Mutating a minibinder against a DUF305 domain-containing protein

An arginine stands out on one helix of the target, a DUF305 domain-containing protein from Actinomycetota. It offers a positive charge at its tip and a hydrocarbon stem for packing, and our 74-residue starting binder uses both. All structures and effects described here come from a prediction model, not from measurement, and may not reflect real binding.

The target sequence: MWLRRPFTILLLLAAACGGDADAGPAPGDYFQQLLRVSETAHIQERGLRRELQSRLEDAPAGEDRMAVLAVFVDQSARLYEDVVDALRQLDPPQELAGAQRDYLEAWRSQLHLMRQVRDAGFPGPGPILDALEAPAFSDAAAETKVRCEDLQAAVTASGSDVDLVCDGRPS

The starting binder: MRRRVLWPILFSAAGAEFPEEMARFIREKLESGEPFSEEDYEEGVRIWNRILGPDGPEDRENLINIFLLLFRQD

Here is the predicted structure of the unmutated complex.
Amino acid sequence: MWLRRPFTILLLLAAACGGDADAGPAPGDYFQQLLRVSETAHIQERGLRRELQSRLEDAPAGEDRMAVLAVFVDQSARLYEDVVDALRQLDPPQELAGAQRDYLEAWRSQLHLMRQVRDAGFPGPGPILDALEAPAFSDAAAETKVRCEDLQAAVTASGSDVDLVCDGRPS
Amino acid sequence: MRRRVLWPILFSAAGAEFPEEMARFIREKLESGEPFSEEDYEEGVRIWNRILGPDGPEDRENLINIFLLLFRQD
């Protein structure tokens, strides 16, 4: 039985800081919430990849490695579902709404493809190598990066110093 | 753009591409049916390091290891 918990996602606990009776959420609340979503996603993705490596090292045969991969894909899909849910719950300033929507849709497209991988199964290394070479997945990842960069530009133009780390490297 | 984000399931944080050279290397090993030798592992690492370059992701070693372990032959 592979680990299915503790990947409980804390992204649903991102509290809105709007409590002032005279004001709705300030733009700074959106930026901090967006940063928290990004940081949590990066941390959890890194954890999943490190666990994947550890379990692959311990797998005695190719069939066991395919089972390990199946657990990883299921856990990744759940993580991506939580990212999509967290992004959907954000309330962007009007000038960022379009970029936020496009970013969210790019994440939804990646989630859709990840669910297709999960549902198709893991018959062996050859078919997995074919899937890795398929342009649909690299195109979806590249689109997410482009939408991240567009959102980052809008965030920066709004005067925020939040870094979404669109290329996966801390600034 | 020098780098593209590849398949997010395995390279979610990376600016890495899954290049034809690495795919060819792995297909040759899969077709041979022989277990990965220590020399094969070292060659796979050299190919990945050449592709990712000095500006590769911070989790470079983790990604290289996942990929080589996933496709290793017993």

Mutations are always in the binder. Each variant is made from the running best and compared with it.

Taken on its own, p.Leu30Lys is predicted to disfavor binding strongly. Binder Leu30, in helix 1, rests against target Pro125. The variant has no reliable pose, so we can only infer that a charge here disturbs that nonpolar contact or the binder's fold.

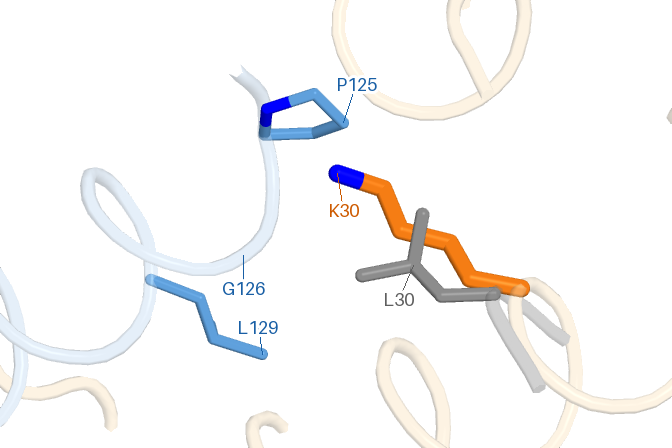
The p.Leu30Lys variant is laid onto the earlier pose by target Pro125, Gly126 and Leu129, with the old side chain gray, the new one orange and target residues blue, as in all close-ups. Only one of the repeated predictions is pictured each time, with dashes for its possible hydrogen bonds; only those that persist from model to model count as bonds in the text.

In the event of p.Ile26Thr, predicted affinity increases. This helix 1 position lies against target Leu129 with either side chain, and the smaller, more polar threonine adds no contact, so the gain is unexplained. The variant becomes the running best.

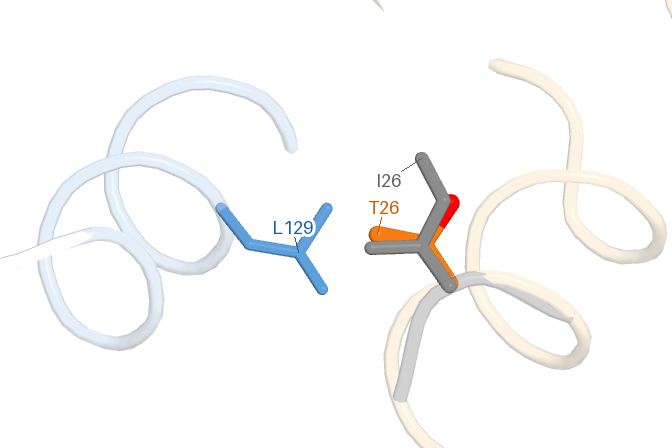
The p.Ile26Thr mutation is shown with target Leu129.

The effect of p.Arg2Lys + p.Glu20Ala on predicted binding is strongly positive. Neither old residue has a steady contact. Now binder Lys2 meets target Asp163, and binder Ala20 grazes target Leu132 and Glu133. The pose shifts: binder Arg3 pairs its backbone with target Asp163 and touches Leu35 and Val162, while binder Leu30 leaves target Pro125. Removing a negative charge near Glu133 may help, but neither mutation is isolated. Both are carried forward.

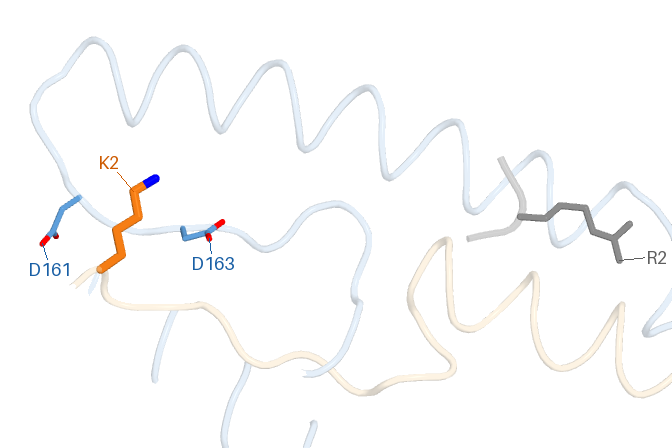
The p.Arg2Lys mutation is shown with target Asp161 and Asp163, the old binder laid onto the new pose.

Taken together, p.Leu6Thr + p.Trp7Leu + p.Ala14Met + p.Ile66Met are predicted to disfavor binding strongly. In the running best, binder loop residue Trp7 fills a pocket that includes target Val37, Ala41, Val83, Leu87 and Trp107, and hydrogen-bonds to Tyr103. Leucine reaches only part of it and has no ring NH to donate, making it the likeliest cause. However, binder Thr6 also loses packing with target His42, Met14 loses a backbone bond to target Asp167, and Met66 loses target Gln53.

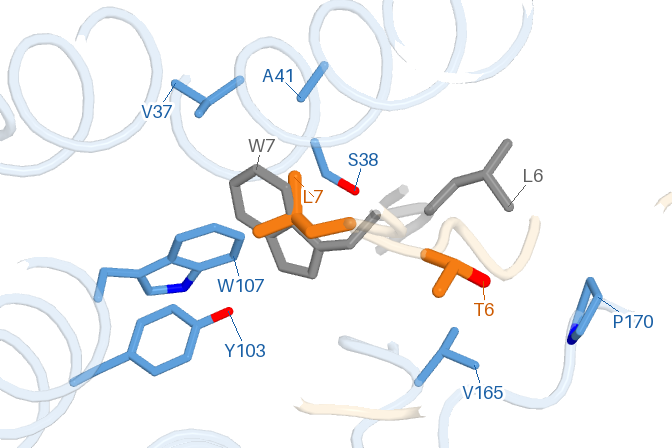
The p.Trp7Leu and p.Leu6Thr mutations are shown with target residues including Ser38, Tyr103 and Trp107.

With p.Glu61Arg + p.Phe67Leu, predicted affinity falls sharply. Both sit in helix 3. Position 61 has no steady target contact before or after, while the smaller Leu67 loses the phenylalanine's contact with target Leu132. Binder contacts with target Pro170 also disappear. The pair does not tell us which mutation is responsible.

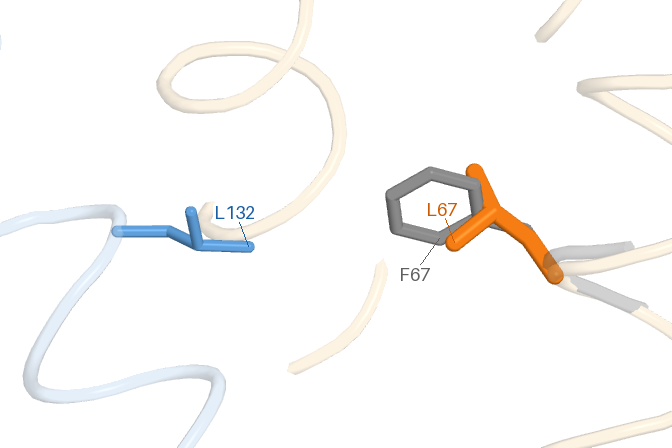
The p.Phe67Leu mutation is shown with target Leu132.

The effect of p.Met1Lys + p.Pro19Leu + p.Thr26Ile + p.Phe67Leu on predicted binding is positive. Binder Lys1 only brushes target Asp161, as methionine does, and the restored Ile26 stays on target Leu129. Binder Leu67 hardly reaches target Leu132, but Leu19 in helix 1 and Phe71 in helix 3 now press against it, plausibly compensating. Notice that p.Phe67Leu appears in both a loss and a gain, so context matters. All four mutations enter the running best.

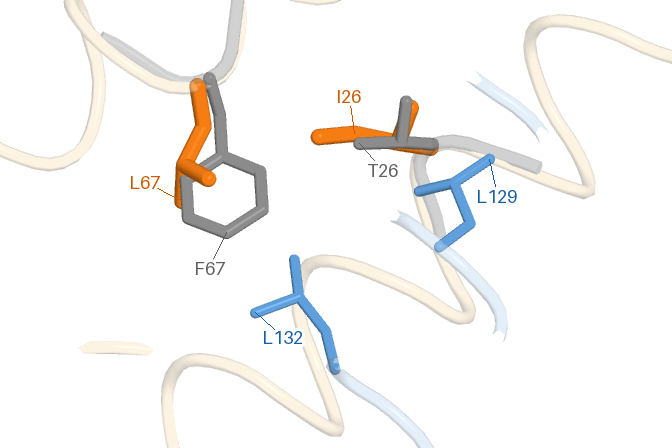
The p.Thr26Ile and p.Phe67Leu mutations are shown with target Leu129 and Leu132.

Taken on its own, p.Asp74His appears binding-neutral in the prediction. The binder's last residue trades a salt bridge with target Arg65 for hydrogen bonds to Arg65 and the Pro60 backbone. One polar arrangement seems as good as the other, and the running best is unchanged.

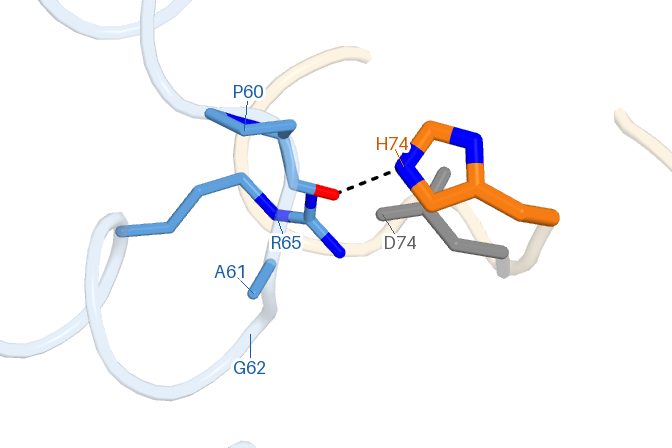
The p.Asp74His mutation is shown with target Pro60, Ala61, Gly62 and Arg65.

In the event of p.Leu6Tyr, predicted affinity stays put. Binder Leu6, in the N-terminal loop, leans on target Val165. Tyrosine instead lies against target His42, with a backbone hydrogen bond to Ser38, while binder Trp7 loses its own bond to His42. The exchanges apparently cancel.

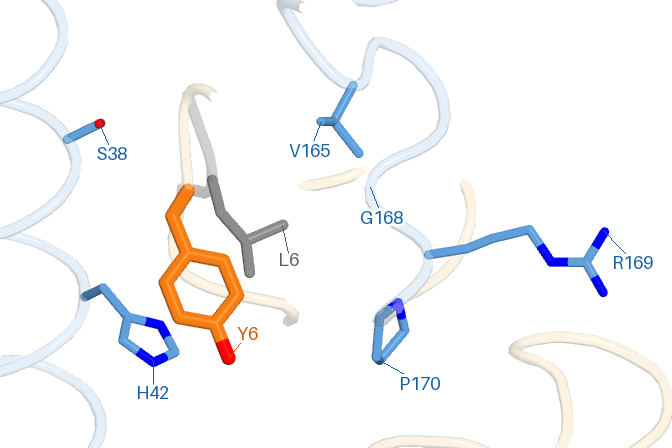
The p.Leu6Tyr mutation is shown with target residues including Ser38, His42 and Val165.

The effect of p.Val5Ile on predicted binding is neutral. Both branched side chains sit against target Leu34, Leu35 and Leu164, and the backbone pairing with Asp163 persists. Isoleucine also reaches target Val162, but valine seems to cover this nonpolar patch well enough.

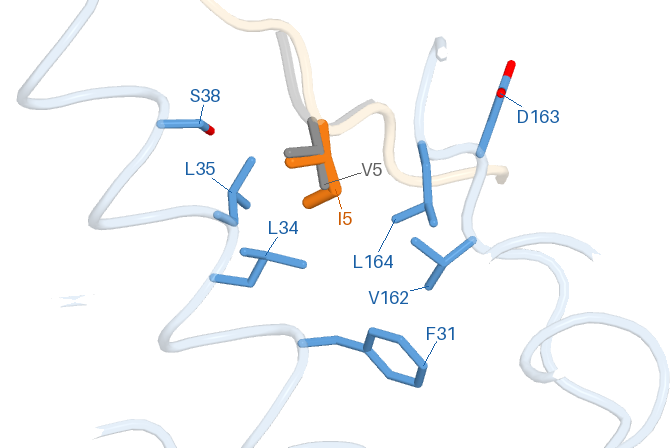
The p.Val5Ile mutation is shown with target residues including Leu34, Leu35, Val162 and Leu164.

As a set, p.Ala14Arg + p.Asn62Gln + p.Leu63Ile + p.Leu70Pro are predicted to disfavor binding. Binder Leu70, in helix 3, touches target Leu56, Arg65, Met66 and Leu69. Proline keeps only Leu56 and, lacking a backbone NH, may distort the helix. Binder Arg14 gives up the backbone bond to target Asp167 and puts a positive charge near Arg169. Binder Gln62 and Ile63 stay on target Arg49, so the other two mutations are likelier causes.

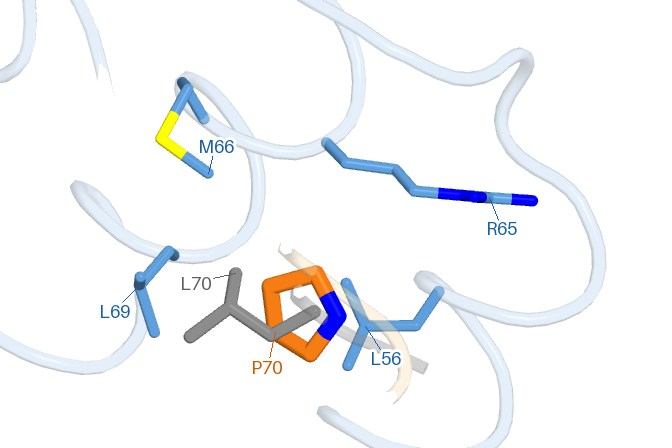
The p.Leu70Pro mutation is shown with target Leu56, Arg65, Met66 and Leu69.

With p.Arg3Thr, affinity is expected to stay about the same. Threonine loses target Val162 but keeps Leu35 and the backbone pairing with Asp163. This loop position probably works mainly through its backbone, which both residues supply.

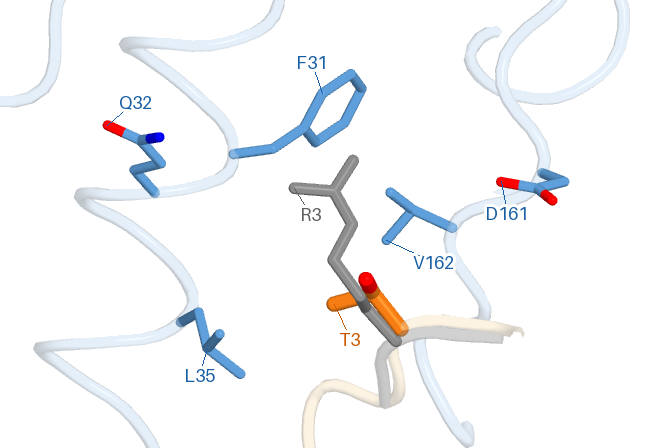
The p.Arg3Thr mutation is shown with target residues including Leu35 and Val162.

The effect of p.Lys2Arg + p.Arg24Lys on predicted binding is neutral. Binder Arg2 forms a salt bridge with target Asp163, which lysine only skims in the running best. Position 24, in helix 1, stays against target Glu133. Both swaps conserve charge, and the new bridge brings no evident benefit.

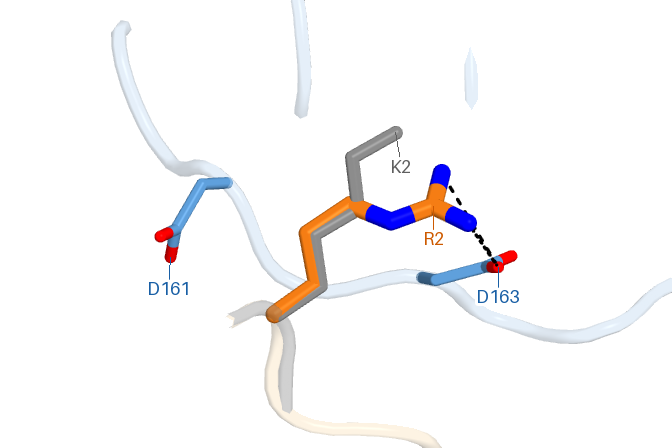
The p.Lys2Arg mutation is shown with target Asp161 and Asp163.

In combination, p.Trp7Ile + p.Leu10Gln + p.Ala13Asp + p.Asn62Tyr are predicted to disfavor binding. Of the tryptophan's pocket, binder Ile7 touches only target Trp107. Binder Gln10 exchanges packing with target Glu45, Arg49 and Phe72 for a hydrogen bond to Glu45, and binder Tyr62 loses the hydrogen bonds to target Arg49 and Gln53. A salt bridge from binder Asp13 to target Lys145 apparently cannot repay these losses.

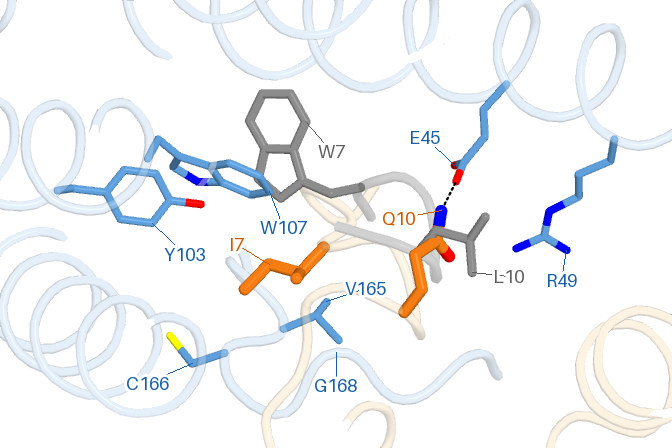
The p.Trp7Ile and p.Leu10Gln mutations are shown with target residues including Glu45, Arg49, Tyr103 and Trp107.

In the event of p.Pro8Asp + p.Ala13Gly + p.Ala14Leu + p.Arg27Ser, predicted affinity decreases. Binder Pro8 fits against target Ala41, His42 and Glu45, and aspartate leaves that site, perhaps repelled by the glutamate. In helix 1, Gly13 loses target Ala141 and Lys145, and Leu14 loses the backbone bond to target Asp167. Binder Ser27 replaces salt bridges to target Asp130 and Glu133 with a hydrogen bond to Glu133. Any of these could contribute.

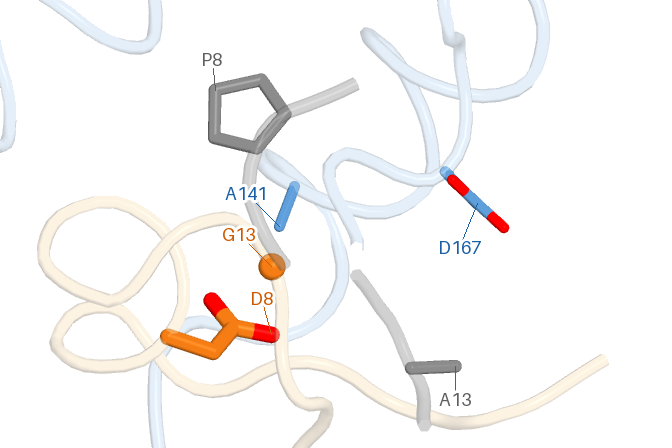
The p.Pro8Asp and p.Ala13Gly mutations are shown with target Ala141 and Asp167, the old binder laid onto the new pose.

The effect of p.Leu63Ile on predicted binding is neutral. Either isomer rests on target Arg49 from helix 3, presumably along its stem. This supports looking to the other mutations in the earlier set that includes it.

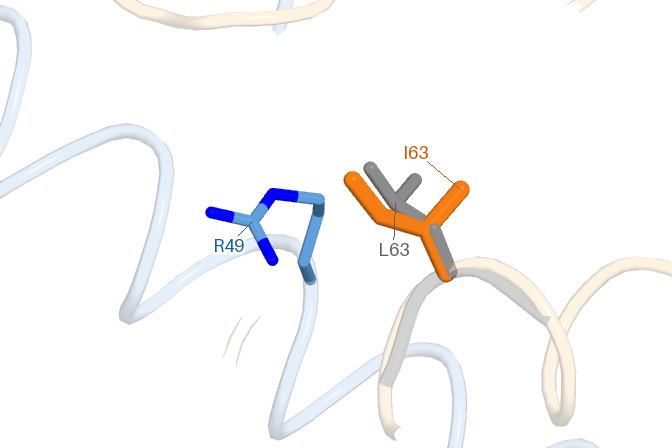
The p.Leu63Ile mutation is shown with target Arg49.

Taken together, p.Arg27Glu + p.Leu63Ile + p.Leu67Pro + p.Arg72Tyr are predicted to disfavor binding strongly. No dependable pose emerges, so we reason from the old contacts. Binder Glu27 would face acidic target Asp130 and Glu133, and Pro67 could break helix 3. Binder Tyr72 would replace an arginine that hydrogen-bonds to the backbone of target Leu56 and Ala59.

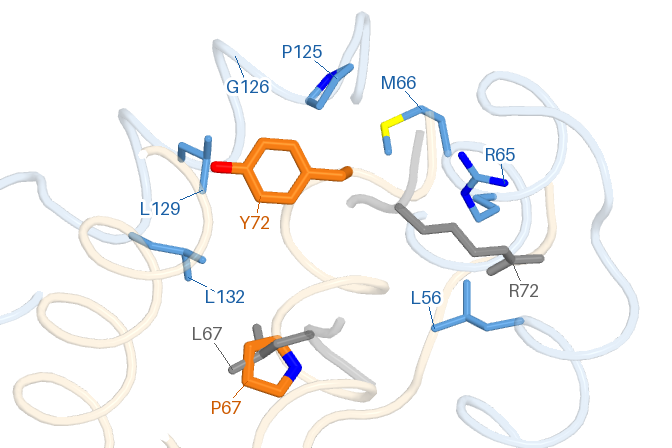
The variant's p.Arg72Tyr and p.Leu67Pro mutations are laid onto the earlier pose by target residues including Leu56, Arg65 and Leu132.

With p.Ile51Gln + p.Leu52Tyr, affinity is expected to change little. In helix 2, binder Gln51 loses a backbone hydrogen bond to target Arg169, while Tyr52 keeps target Pro170 but loses Arg169. Contacts with this loop near the target's C-terminus seem adaptable, and the running best stands.

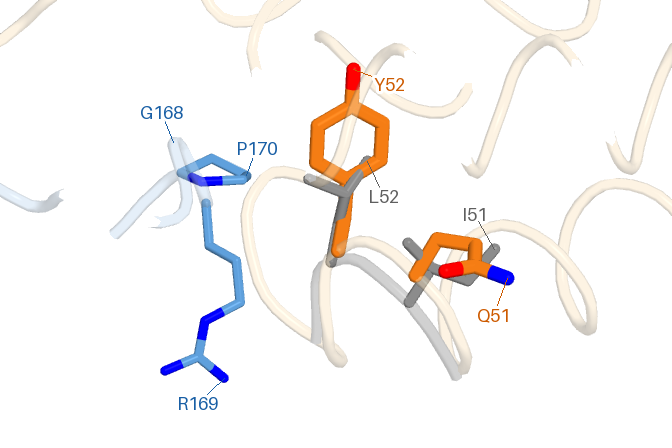
The p.Leu52Tyr and p.Ile51Gln mutations are shown with target Gly168, Arg169 and Pro170.

The effect of p.Ala14Lys + p.Arg27Glu + p.Glu58Lys + p.Leu63Gln on predicted binding is strongly negative. The model finds no trustworthy pose. Two charge reversals threaten salt bridges, those of binder Arg27 with target Asp130 and Glu133, and that of binder Glu58 with target Arg46. Binder Lys14 would add a positive charge near target Arg169, and Gln63 would make a packing position polar. Repulsion is a reasonable but untested explanation.

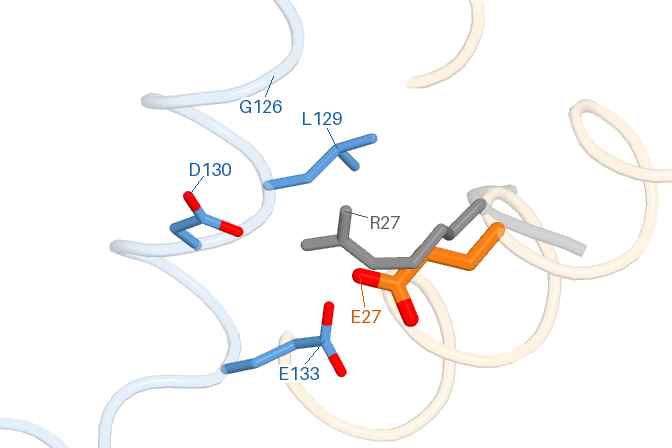
The variant's p.Arg27Glu mutation is laid onto the earlier pose by target Gly126, Leu129, Asp130 and Glu133.

The overall best is the sixth variant, predicted to bind far better than the start and with a confidently modelled interface. Its net mutations are p.Met1Lys + p.Arg2Lys + p.Pro19Leu + p.Glu20Ala + p.Phe67Leu.

Its sequence: KKRRVLWPILFSAAGAEFLAEMARFIREKLESGEPFSEEDYEEGVRIWNRILGPDGPEDRENLINILLLLFRQD

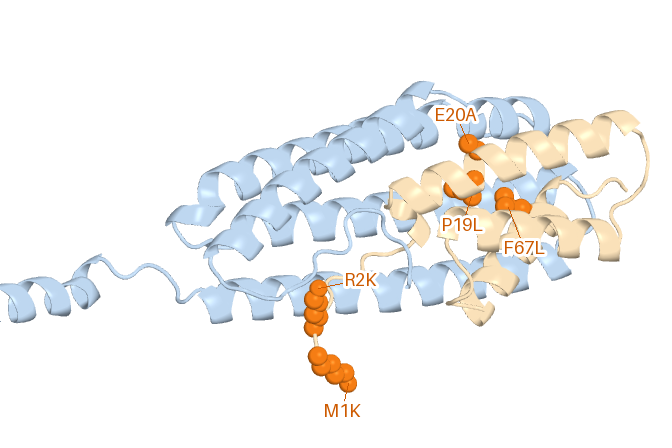
The whole final complex is shown with the target pale blue, the binder pale orange and side chains that differ from the start as orange spheres.

What does this target want? The predictions favor a binder loop that pairs its backbone with target Asp163, places a branched nonpolar residue at position 5, and sinks Trp7 into the pocket by target Tyr103 and Trp107, with Pro8, Leu10 and Phe11 packing alongside. They favor nonpolar cover for target Leu129 and Leu132 from binder Leu19, Ile26 and Phe71, and for target Leu56 and Leu69 from binder Leu70. They also favor complementary charges, with binder Arg27 facing target Asp130 and Glu133, and binder Glu58 and Asp59 facing the target's Arg46 and Arg49 patch, where binder Asn62 adds hydrogen bonds. Binder positions 3, 6, 63 and 74 accept some variation.

The predictions argue against lysine at binder position 30, at least in the starting design. They also argue against shrinking Trp7, enlarging Ala14, reversing salt-bridge charges and putting proline in helix 3, although these warnings rest on variants with several mutations each.